# Side-chain substitutions in a minibinder against a BMC domain-containing protein

The target is a BMC domain-containing protein from Bacillota.

Target sequence: MQAIGLIETRGLTPALEALDAMCKAANVKLVDFKRVGSGLITVIVEGDVAAVQAAVEAGIAACPRAGGQLISSNVIPRPHPDLARMLL

Starting binder sequence: SKEKLRKLKLILKIIPIAVEVVEESIEEIEESGEPTDEKIEELGEETTRIARLIARIASAMLNN

The predicted pose of the binder on its target:
């Protein structure tokens, strides 16, 4: 059962900077990259809980470098099977 | 391999989103009625940055 990390930003460039940082910081896999409505971007990764925590932390730090706004972030260490099935 | 194909599919999901964002920015400049050289240059620089980021991300995903 893989942990899930989520970062939501306002704007594309901050989301790309966050994704780049997440992949460099830890061994995580991109699950999805989606645009939600009027300029919100959601980046979803999975991996071991420690890797996901490190990746999300790196993504949070990277977002201001792009001049971007972090909307939310979350780490779900043991996602319920129904949630994982919906995302994976 | 199937893992590389999965990564390619994810990259192909990102690229259309980037195109949509840049197209919307172009439309905003055109609809403002004031497409100054400064605004056009800034969009060009941001578009270049987006392209470089996507290329870097794609390279990292496909080489890992």
């Amino acid at each position: 059962m893989q942990a899930i990390g989520l970062i939501e930003t306002r704007g594309l460039t901050p989301a790309l900077e966050a994704l780049d940082a997440m992949c460099k910081a830890a061994n995580v896999k991109l699950v999805d990259f989606k645009r939600v409505g009027s300029g919100l971007i959601t980046v979803i990764v999975e991996g071991d809980v420690a890797a996901v925590q490190a990746a999300v932390e790196a993504g949070i730090a990277a977002c201001p470098r792009a001049g971007g706004q972090l909307i939310s972030s979350n780490v779900i260490p043991r996602p319920h099977p129904d949630l994982a099935r919906m995302l994976l | 391999s199937k893992e590389k194909l999965r990564k390619l599919k994810l990259i192909l999901k990102i690229i259309p989103i980037a195109v949509e964002v840049v197209e919307e920015s172009i439309e905003e400049i055109e609809e403002s009625g004031e497409p100054t050289d400064e605004k056009i240059e800034e969009l060009g620089e941001e578009t270049t940055r987006i392209a470089r980021l996507i290329a870097r991300i794609a390279s990292a995903m496909l080489n890992n």

Every structure and outcome described here is a computed prediction, and none has been measured in an experiment.

Trial 1. The starting design serves as the reference for R56L, in binder helix 2. R56 forms a salt bridge with target D20 and lies near the like charge of target K24. The substitution is predicted to diminish binding and is not kept. L56 makes no steady contact with the target. No other binder residue pairs with the charge of D20 in this design, so losing the salt bridge probably outweighs any relief from repulsion.

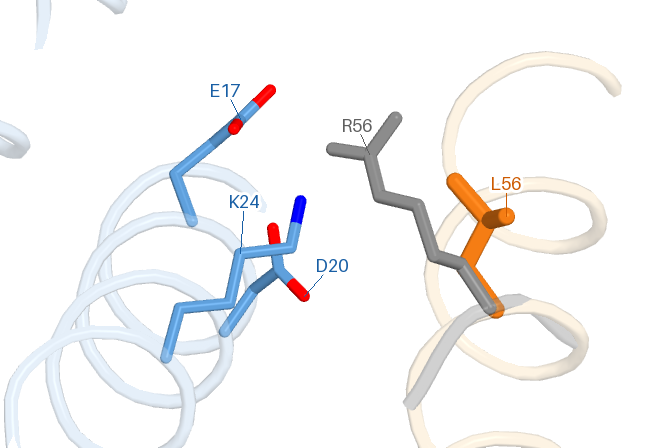
R56L beside target E17, D20 and K24, with the old side chain in gray, the new one in orange and target residues in blue. The close-ups each come from a single predicted structure, whose polar contacts are dashed; a bond that most other predictions lack is treated as absent in the text.

Trial 2. A60R replaces a helix 2 alanine that has no lasting contact with the target. It is predicted to boost binding, and this design becomes the reference. R60 forms a salt bridge with target D20 and rests against target C23 and K24, while binder R56 no longer sits close to K24. The long, positive side chain probably helps by reaching an acidic residue, and the surface around it, that alanine is too short to use.

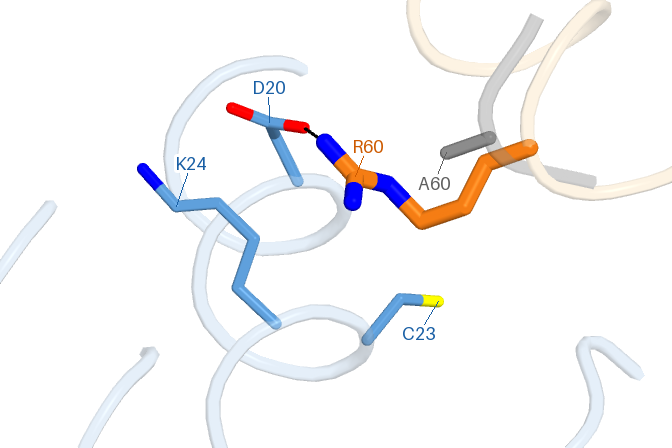
A60R with target D20, C23 and K24.

Trial 3. G44A adds a methyl group at a helix 2 position that does not engage the target. Predicted binding is essentially unchanged, and the reference keeps G44. The alanine does not engage the target either. Alanine generally favors a helix more than glycine does, but any such benefit seems too small to show here.

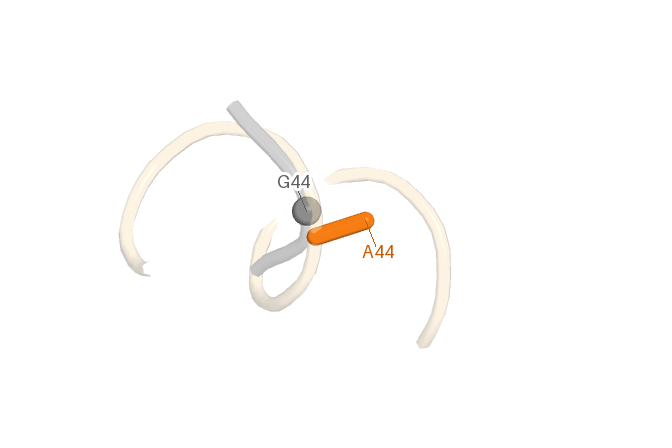
G44A, with no target residue near enough to draw.

Trial 4. R56M changes the arginine that, in the current reference, lies against target D20 and forms a salt bridge with it. Binding is predicted to stay about the same, so R56 remains. M56 only grazes D20. Binder I57 also loses its contact with D20, and binder R60 leaves target C23 and sits near the like charge of target K24. R60 can now supply the charge that D20 attracts, which may explain the contrast with trial 1, although methionine may also simply fit better than leucine.

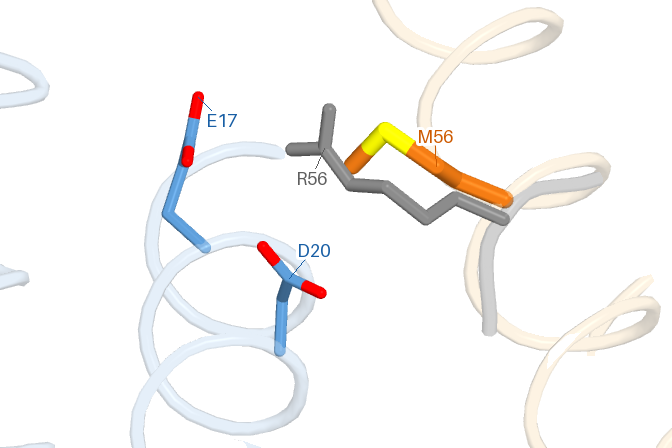
R56M with target E17 and D20.

Trial 5. In helix 2, S59K puts a lysine in place of a serine with no regular partner on the target. The prediction shows little change in binding, and the substitution is set aside. K59 finds no partner either, although binder R56 gains a salt bridge with target E17. Successive residues in a helix point about 100 degrees apart, so a positive charge at 59 probably cannot reach the surface available to one at 60.

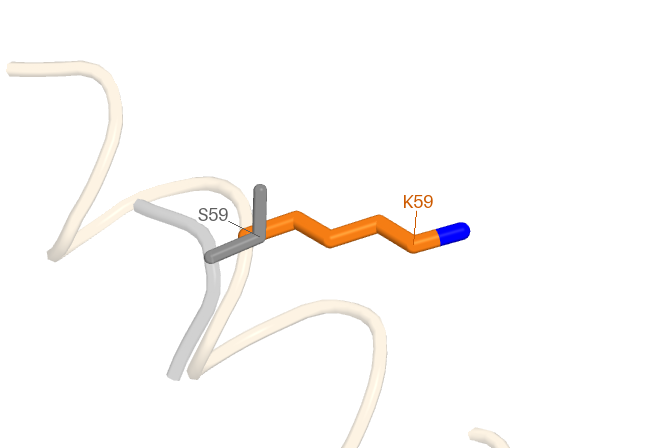
S59K, with no target residue close enough to appear.

Trial 6. A58S adds a hydroxyl group to a helix 2 alanine that lacks any steady target contact. Modelled binding holds roughly level, and A58 stays in the reference. The serine likewise makes no lasting contact. Exchanging one small side chain for another apparently disturbs little at this position.

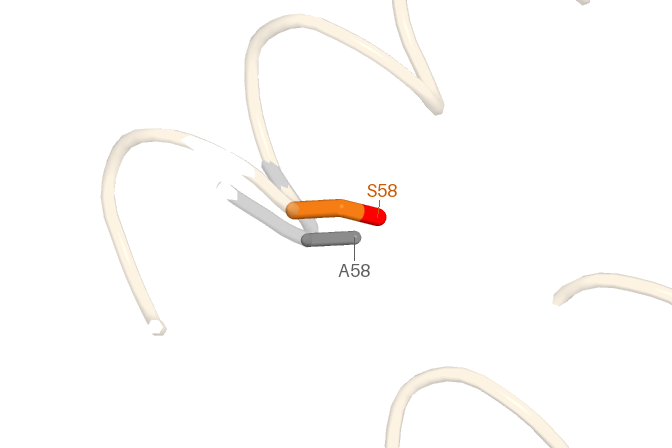
A58S, shown without target residues because none is near enough.

Trial 7. I17F alters the helix 1 isoleucine that lies across target strand residues F33, K34 and R35. The substitution is predicted to diminish binding greatly and is discarded. F17 keeps those neighbors and adds target L12 and I41. Binder I14 gains contact with target L30, and binder R56 pairs with target E17. However, binder E3 loses a salt bridge with target K29, and binder R6 and L10 both lose their hold on target L30. The bulky ring may shift helix 1 so that its first turns fit the strand poorly, a cost that new local contacts do not repay.

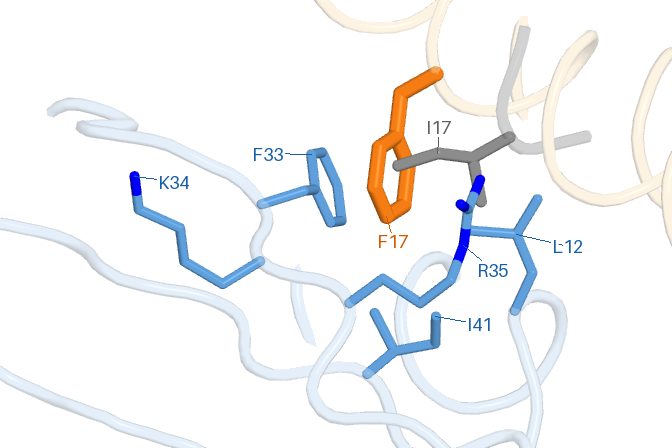
I17F among target L12, F33, K34, R35 and I41.

Trial 8. V19P replaces a helix 1 valine that has no consistent contact with the target. This change is predicted to diminish binding, and the reference stands. P19 does not engage the target, but nearby binder I17 trades its contact with target K34 for one with target L12. Proline lacks the amide hydrogen needed for helical hydrogen bonding, so it probably distorts the helix that positions I17.

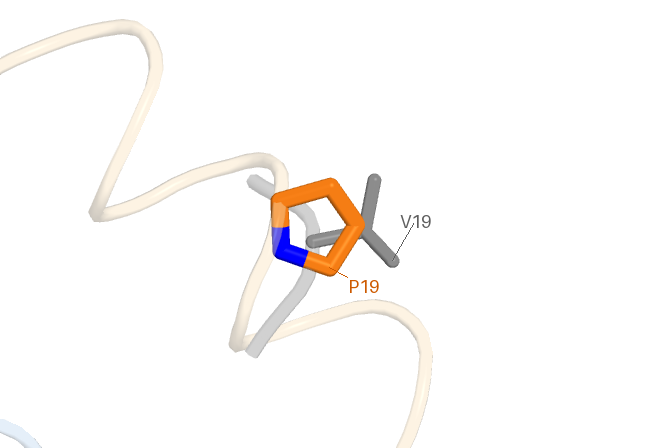
V19P, with no target residue within drawing range.

Trial 9. R6S shortens an arginine, early in helix 1, that hydrogen bonds to the backbone of target L30. Serine here is predicted to diminish binding, so R6 is retained. S6 has no steady contact with the target. It is probably too short to span the gap to the strand, leaving this end of the helix less well attached.

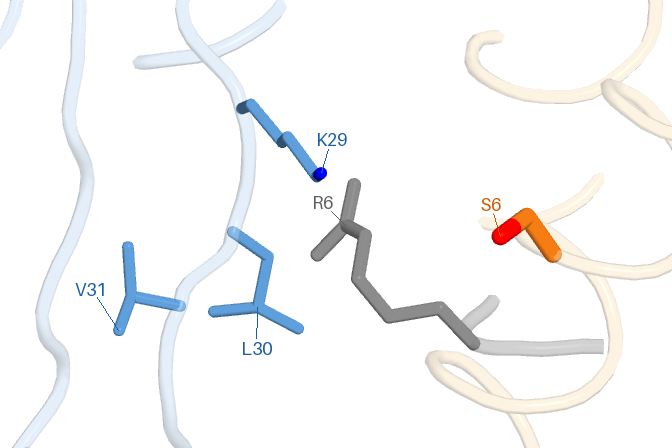
R6S with target K29, L30 and V31.

Trial 10. R49P changes a helix 2 arginine that rests on target T13 and forms a salt bridge with target E17. It is predicted to diminish binding sharply and is not carried forward. The binder can no longer be placed reliably on the target, so no contacts can be assigned to P49. The likeliest cause is that proline disrupts the helix in a stretch that presents binder E46, I50 and L53 to the target, which would cost much more than the arginine's own contacts.

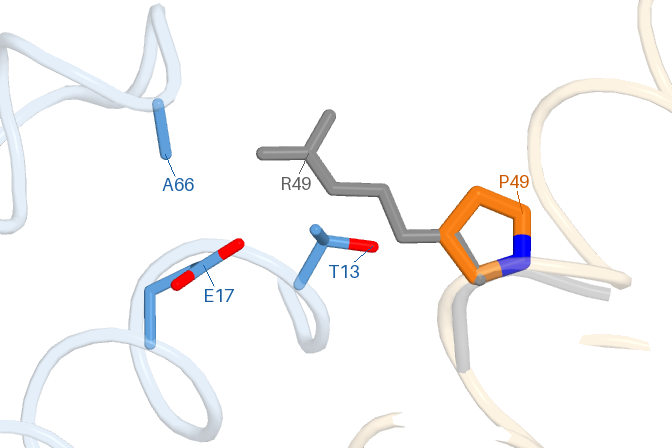
R49P with target T13, E17 and A66.

Trial 11. K13L puts leucine in place of the helix 1 lysine that pairs with target D32 in a salt bridge. The exchange is predicted to diminish binding, and the reference keeps its lysine. L13 merely brushes target V31, D32 and F33, and the hydrogen bond from binder R6 to the backbone of target L30 disappears. Light nonpolar contact seems a poor replacement for a complementary charge beside this aspartate.

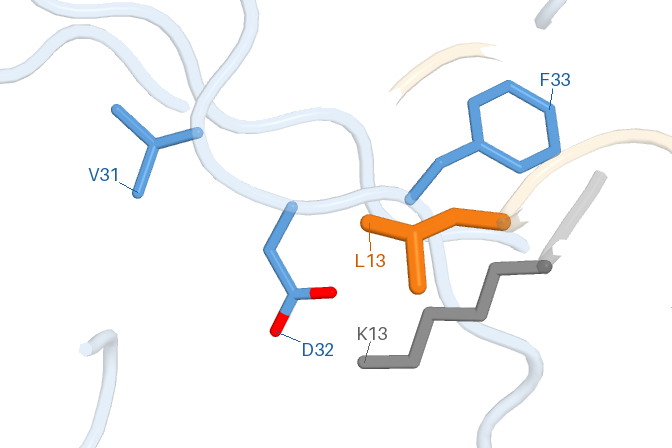
K13L with target V31, D32 and F33.

Trial 12. I17Q places glutamine where isoleucine lies against target F33, K34 and R35. It is predicted to diminish binding by a wide margin, so I17 stays. Q17 touches the same residues and hydrogen bonds to the backbone of F33 and R35. Binder V21 gains contact with target R35, while binder R6 loses its hydrogen bond to target L30. The new bonds may not repay the cost of taking a polar amide out of water. Together with trial 7, this suggests that the site favors both the shape and the nonpolar character of isoleucine.

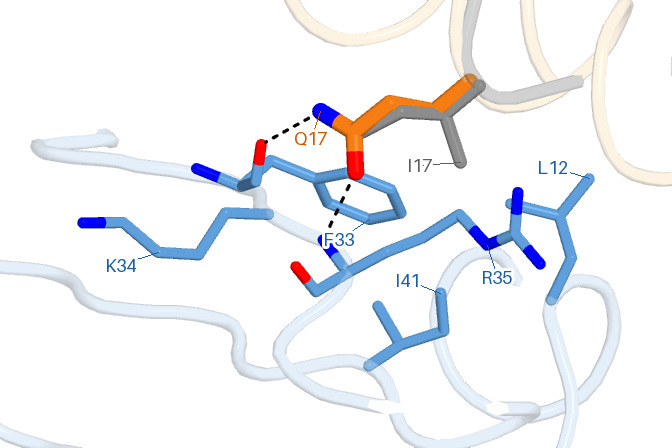
I17Q among target L12, F33, K34, R35 and I41.

Trial 13. E20N exchanges a helix 1 glutamate, which forms a salt bridge with target R35, for a neutral asparagine. Little difference in binding is predicted, and the reference is unchanged. N20 makes only glancing contact with R35. In the reference, binder E24 also pairs with that arginine, which may make the salt bridge from position 20 dispensable.

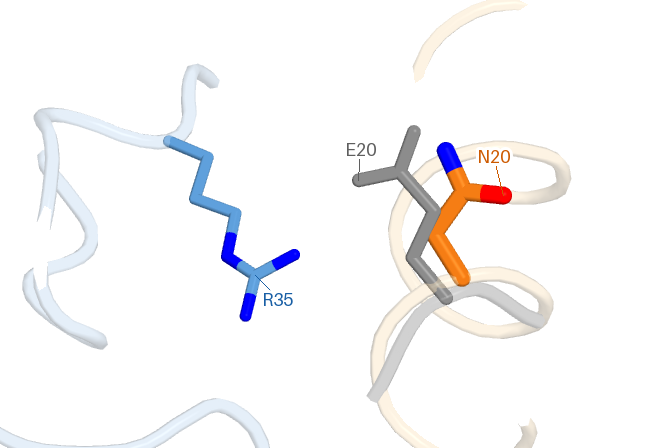
E20N beside target R35.

Trial 14. P16Q replaces a helix 1 proline that has no consistent contact with the target. The substitution is predicted to boost binding greatly, and it joins A60R in a new reference. Q16 has no steady target contact either. Elsewhere, binder R6 settles against target K29, and binder E3 loses its salt bridge with that lysine. These modest shifts do not explain so large a gain. More plausibly, removing the proline allows a more regular helix, which better supports binder K13, I14 and I17.

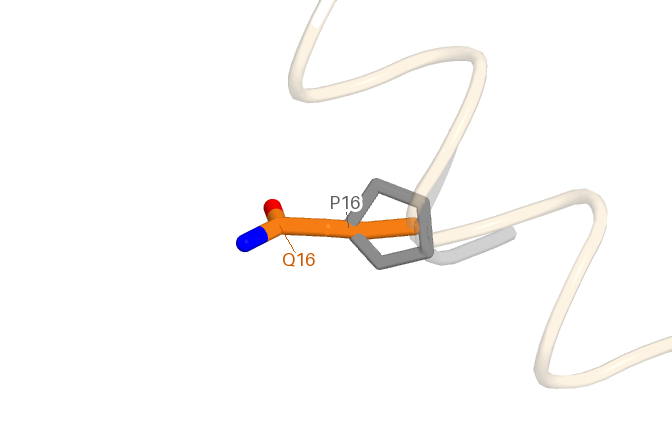
P16Q, with no target residue near enough to draw.

Trial 15. R49Y puts tyrosine in place of the arginine that touches target T13 and pairs with target E17. Predicted binding remains much as it was, and R49 is kept. Y49 lies against both target residues and hydrogen bonds to E17, which apparently makes up for the salt bridge. This tolerance supports the inference that the outcome of trial 10 comes from proline's effect on the backbone.

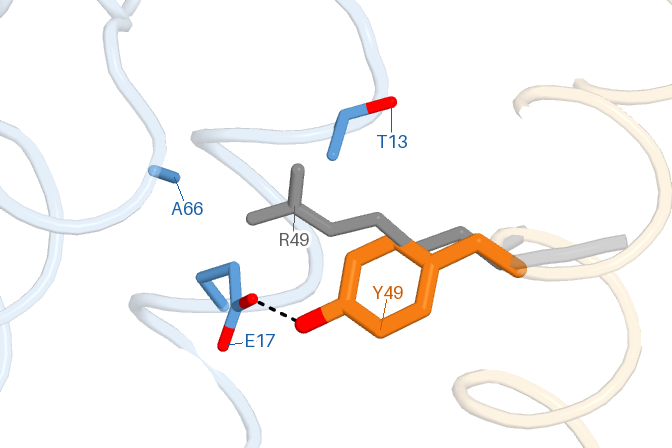
R49Y with target T13, E17 and A66.

Trial 16. I14E introduces glutamate at a helix 1 position where isoleucine rests against target F33. The change is predicted to diminish binding and is dropped. E14 still touches F33, but other contacts rearrange. Binder E3 regains its salt bridge with target K29, and binder L10 and I17 reach target D32 and L12, respectively. Binder R6 ceases to rest on target K29, as does binder I50 on target L16. The likely penalty is that of placing a negative charge against a hydrophobic surface.

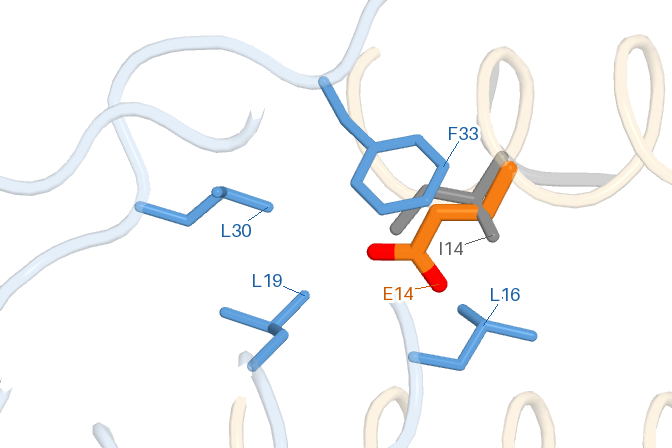
I14E with target L16, L19, L30 and F33.

Trial 17. E20D shortens the glutamate that pairs with target R35 while preserving its charge. No appreciable change in binding is predicted, so the reference retains E20. The new aspartate scarcely reaches R35. As in trial 13, the salt bridge goes at no evident cost, perhaps because binder E24 is partner enough for the arginine.

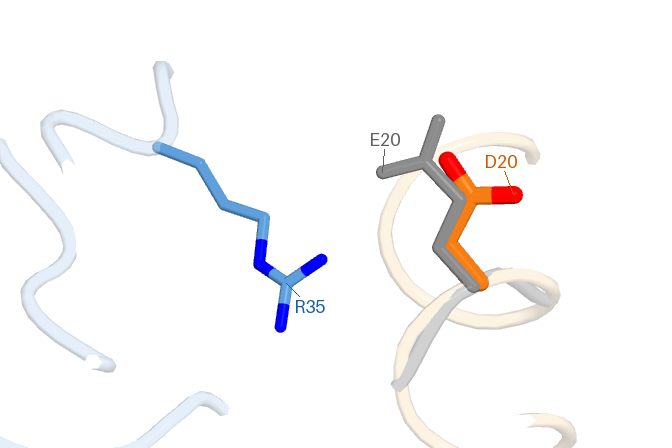
E20D beside target R35.

Trial 18. Near the start of helix 1, E3I replaces a glutamate that only brushes target K29 in the current reference. Computed binding is about the same, and the substitution is not adopted. I3 has no lasting target contact. Binder R6 loses its packing against target K29 and its hydrogen bond to target L30, but it also escapes the like charge of K29. These effects may offset each other, and they caution against attributing the outcome of trial 9 to the hydrogen bond alone.

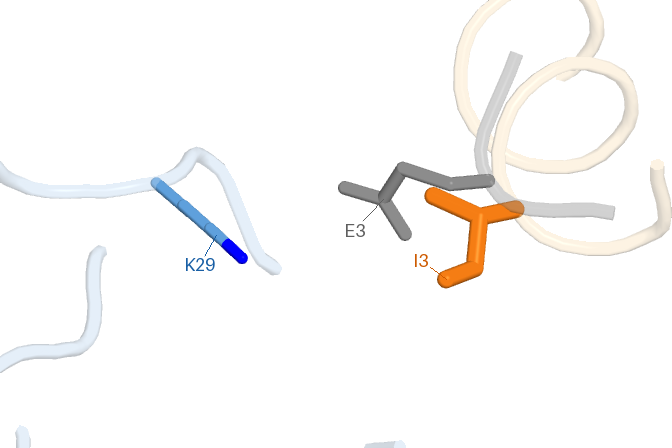
E3I beside target K29.

Trial 19. I14M exchanges the isoleucine that contacts target F33 for methionine. Binding is predicted to be largely unaffected, and I14 remains. M14 lies against F33 in its place. Read alongside trial 16, this suggests that nonpolar character matters more than exact shape at position 14.

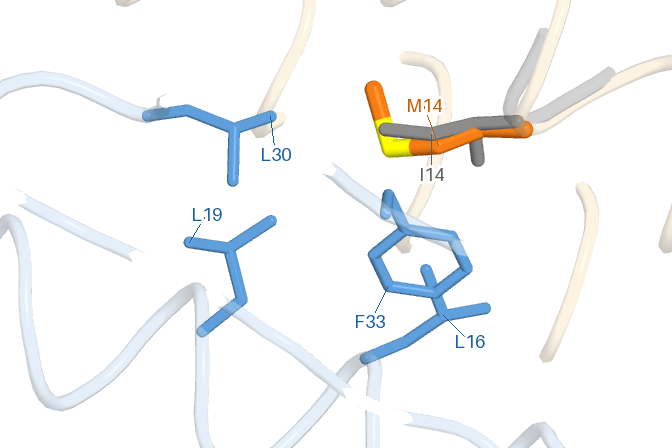
I14M with target L16, L19, L30 and F33.

The best design overall carries P16Q+A60R. Together these substitutions are predicted to boost binding greatly over the starting design, and the interface is modelled with confidence.

Final binder sequence: SKEKLRKLKLILKIIQIAVEVVEESIEEIEESGEPTDEKIEELGEETTRIARLIARIASRMLNN

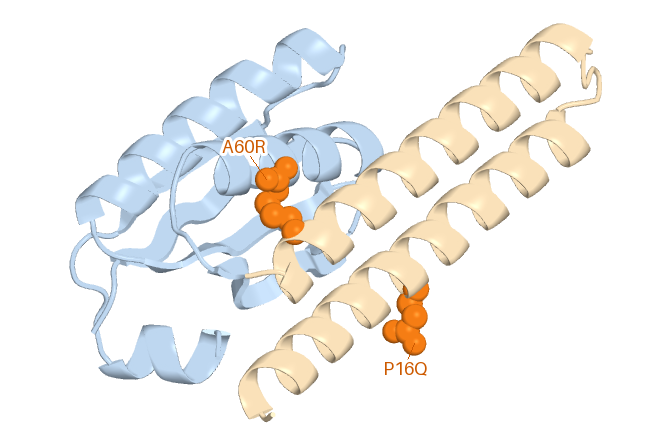
The whole final complex, with the target in pale blue, the binder in pale orange and the side chains changed by P16Q+A60R as orange spheres.

For this target, the predictions favor a binder with a nonpolar face carried on two uninterrupted helices. On helix 1, position 17 is especially selective: isoleucine suits the target strand from F33 to R35 far better than phenylalanine or glutamine does. Position 14 favors a hydrophobic side chain against target F33, and either isoleucine or methionine serves. Binder L10, V21, I50, L53, I54, I57 and M61 cover a surface that includes target L12, L16, L19 and L30, although no trial tests them directly.

Around this face, the predictions favor long, positive side chains: binder R6 reaching the backbone of target L30, binder K13 opposite target D32, and binder R60 opposite target D20. With R60 present, position 56 tolerates methionine. Other polar contacts are also adaptable, since position 49 accepts arginine or tyrosine beside target E17, and position 20 can give up its salt bridge with target R35 in a binder that has E24.

The features to avoid are a bulky ring or a polar amide at binder position 17, a negative charge at 14, a short side chain at 6, and the loss of positive partners for target D20 and D32. Proline is disfavored at every helical position where it is compared, namely 16, 19 and 49. Positions 16 and 19 make no steady contact with the target, so the predictions appear to reward a sound helix behind the interface as well as suitable chemistry within it.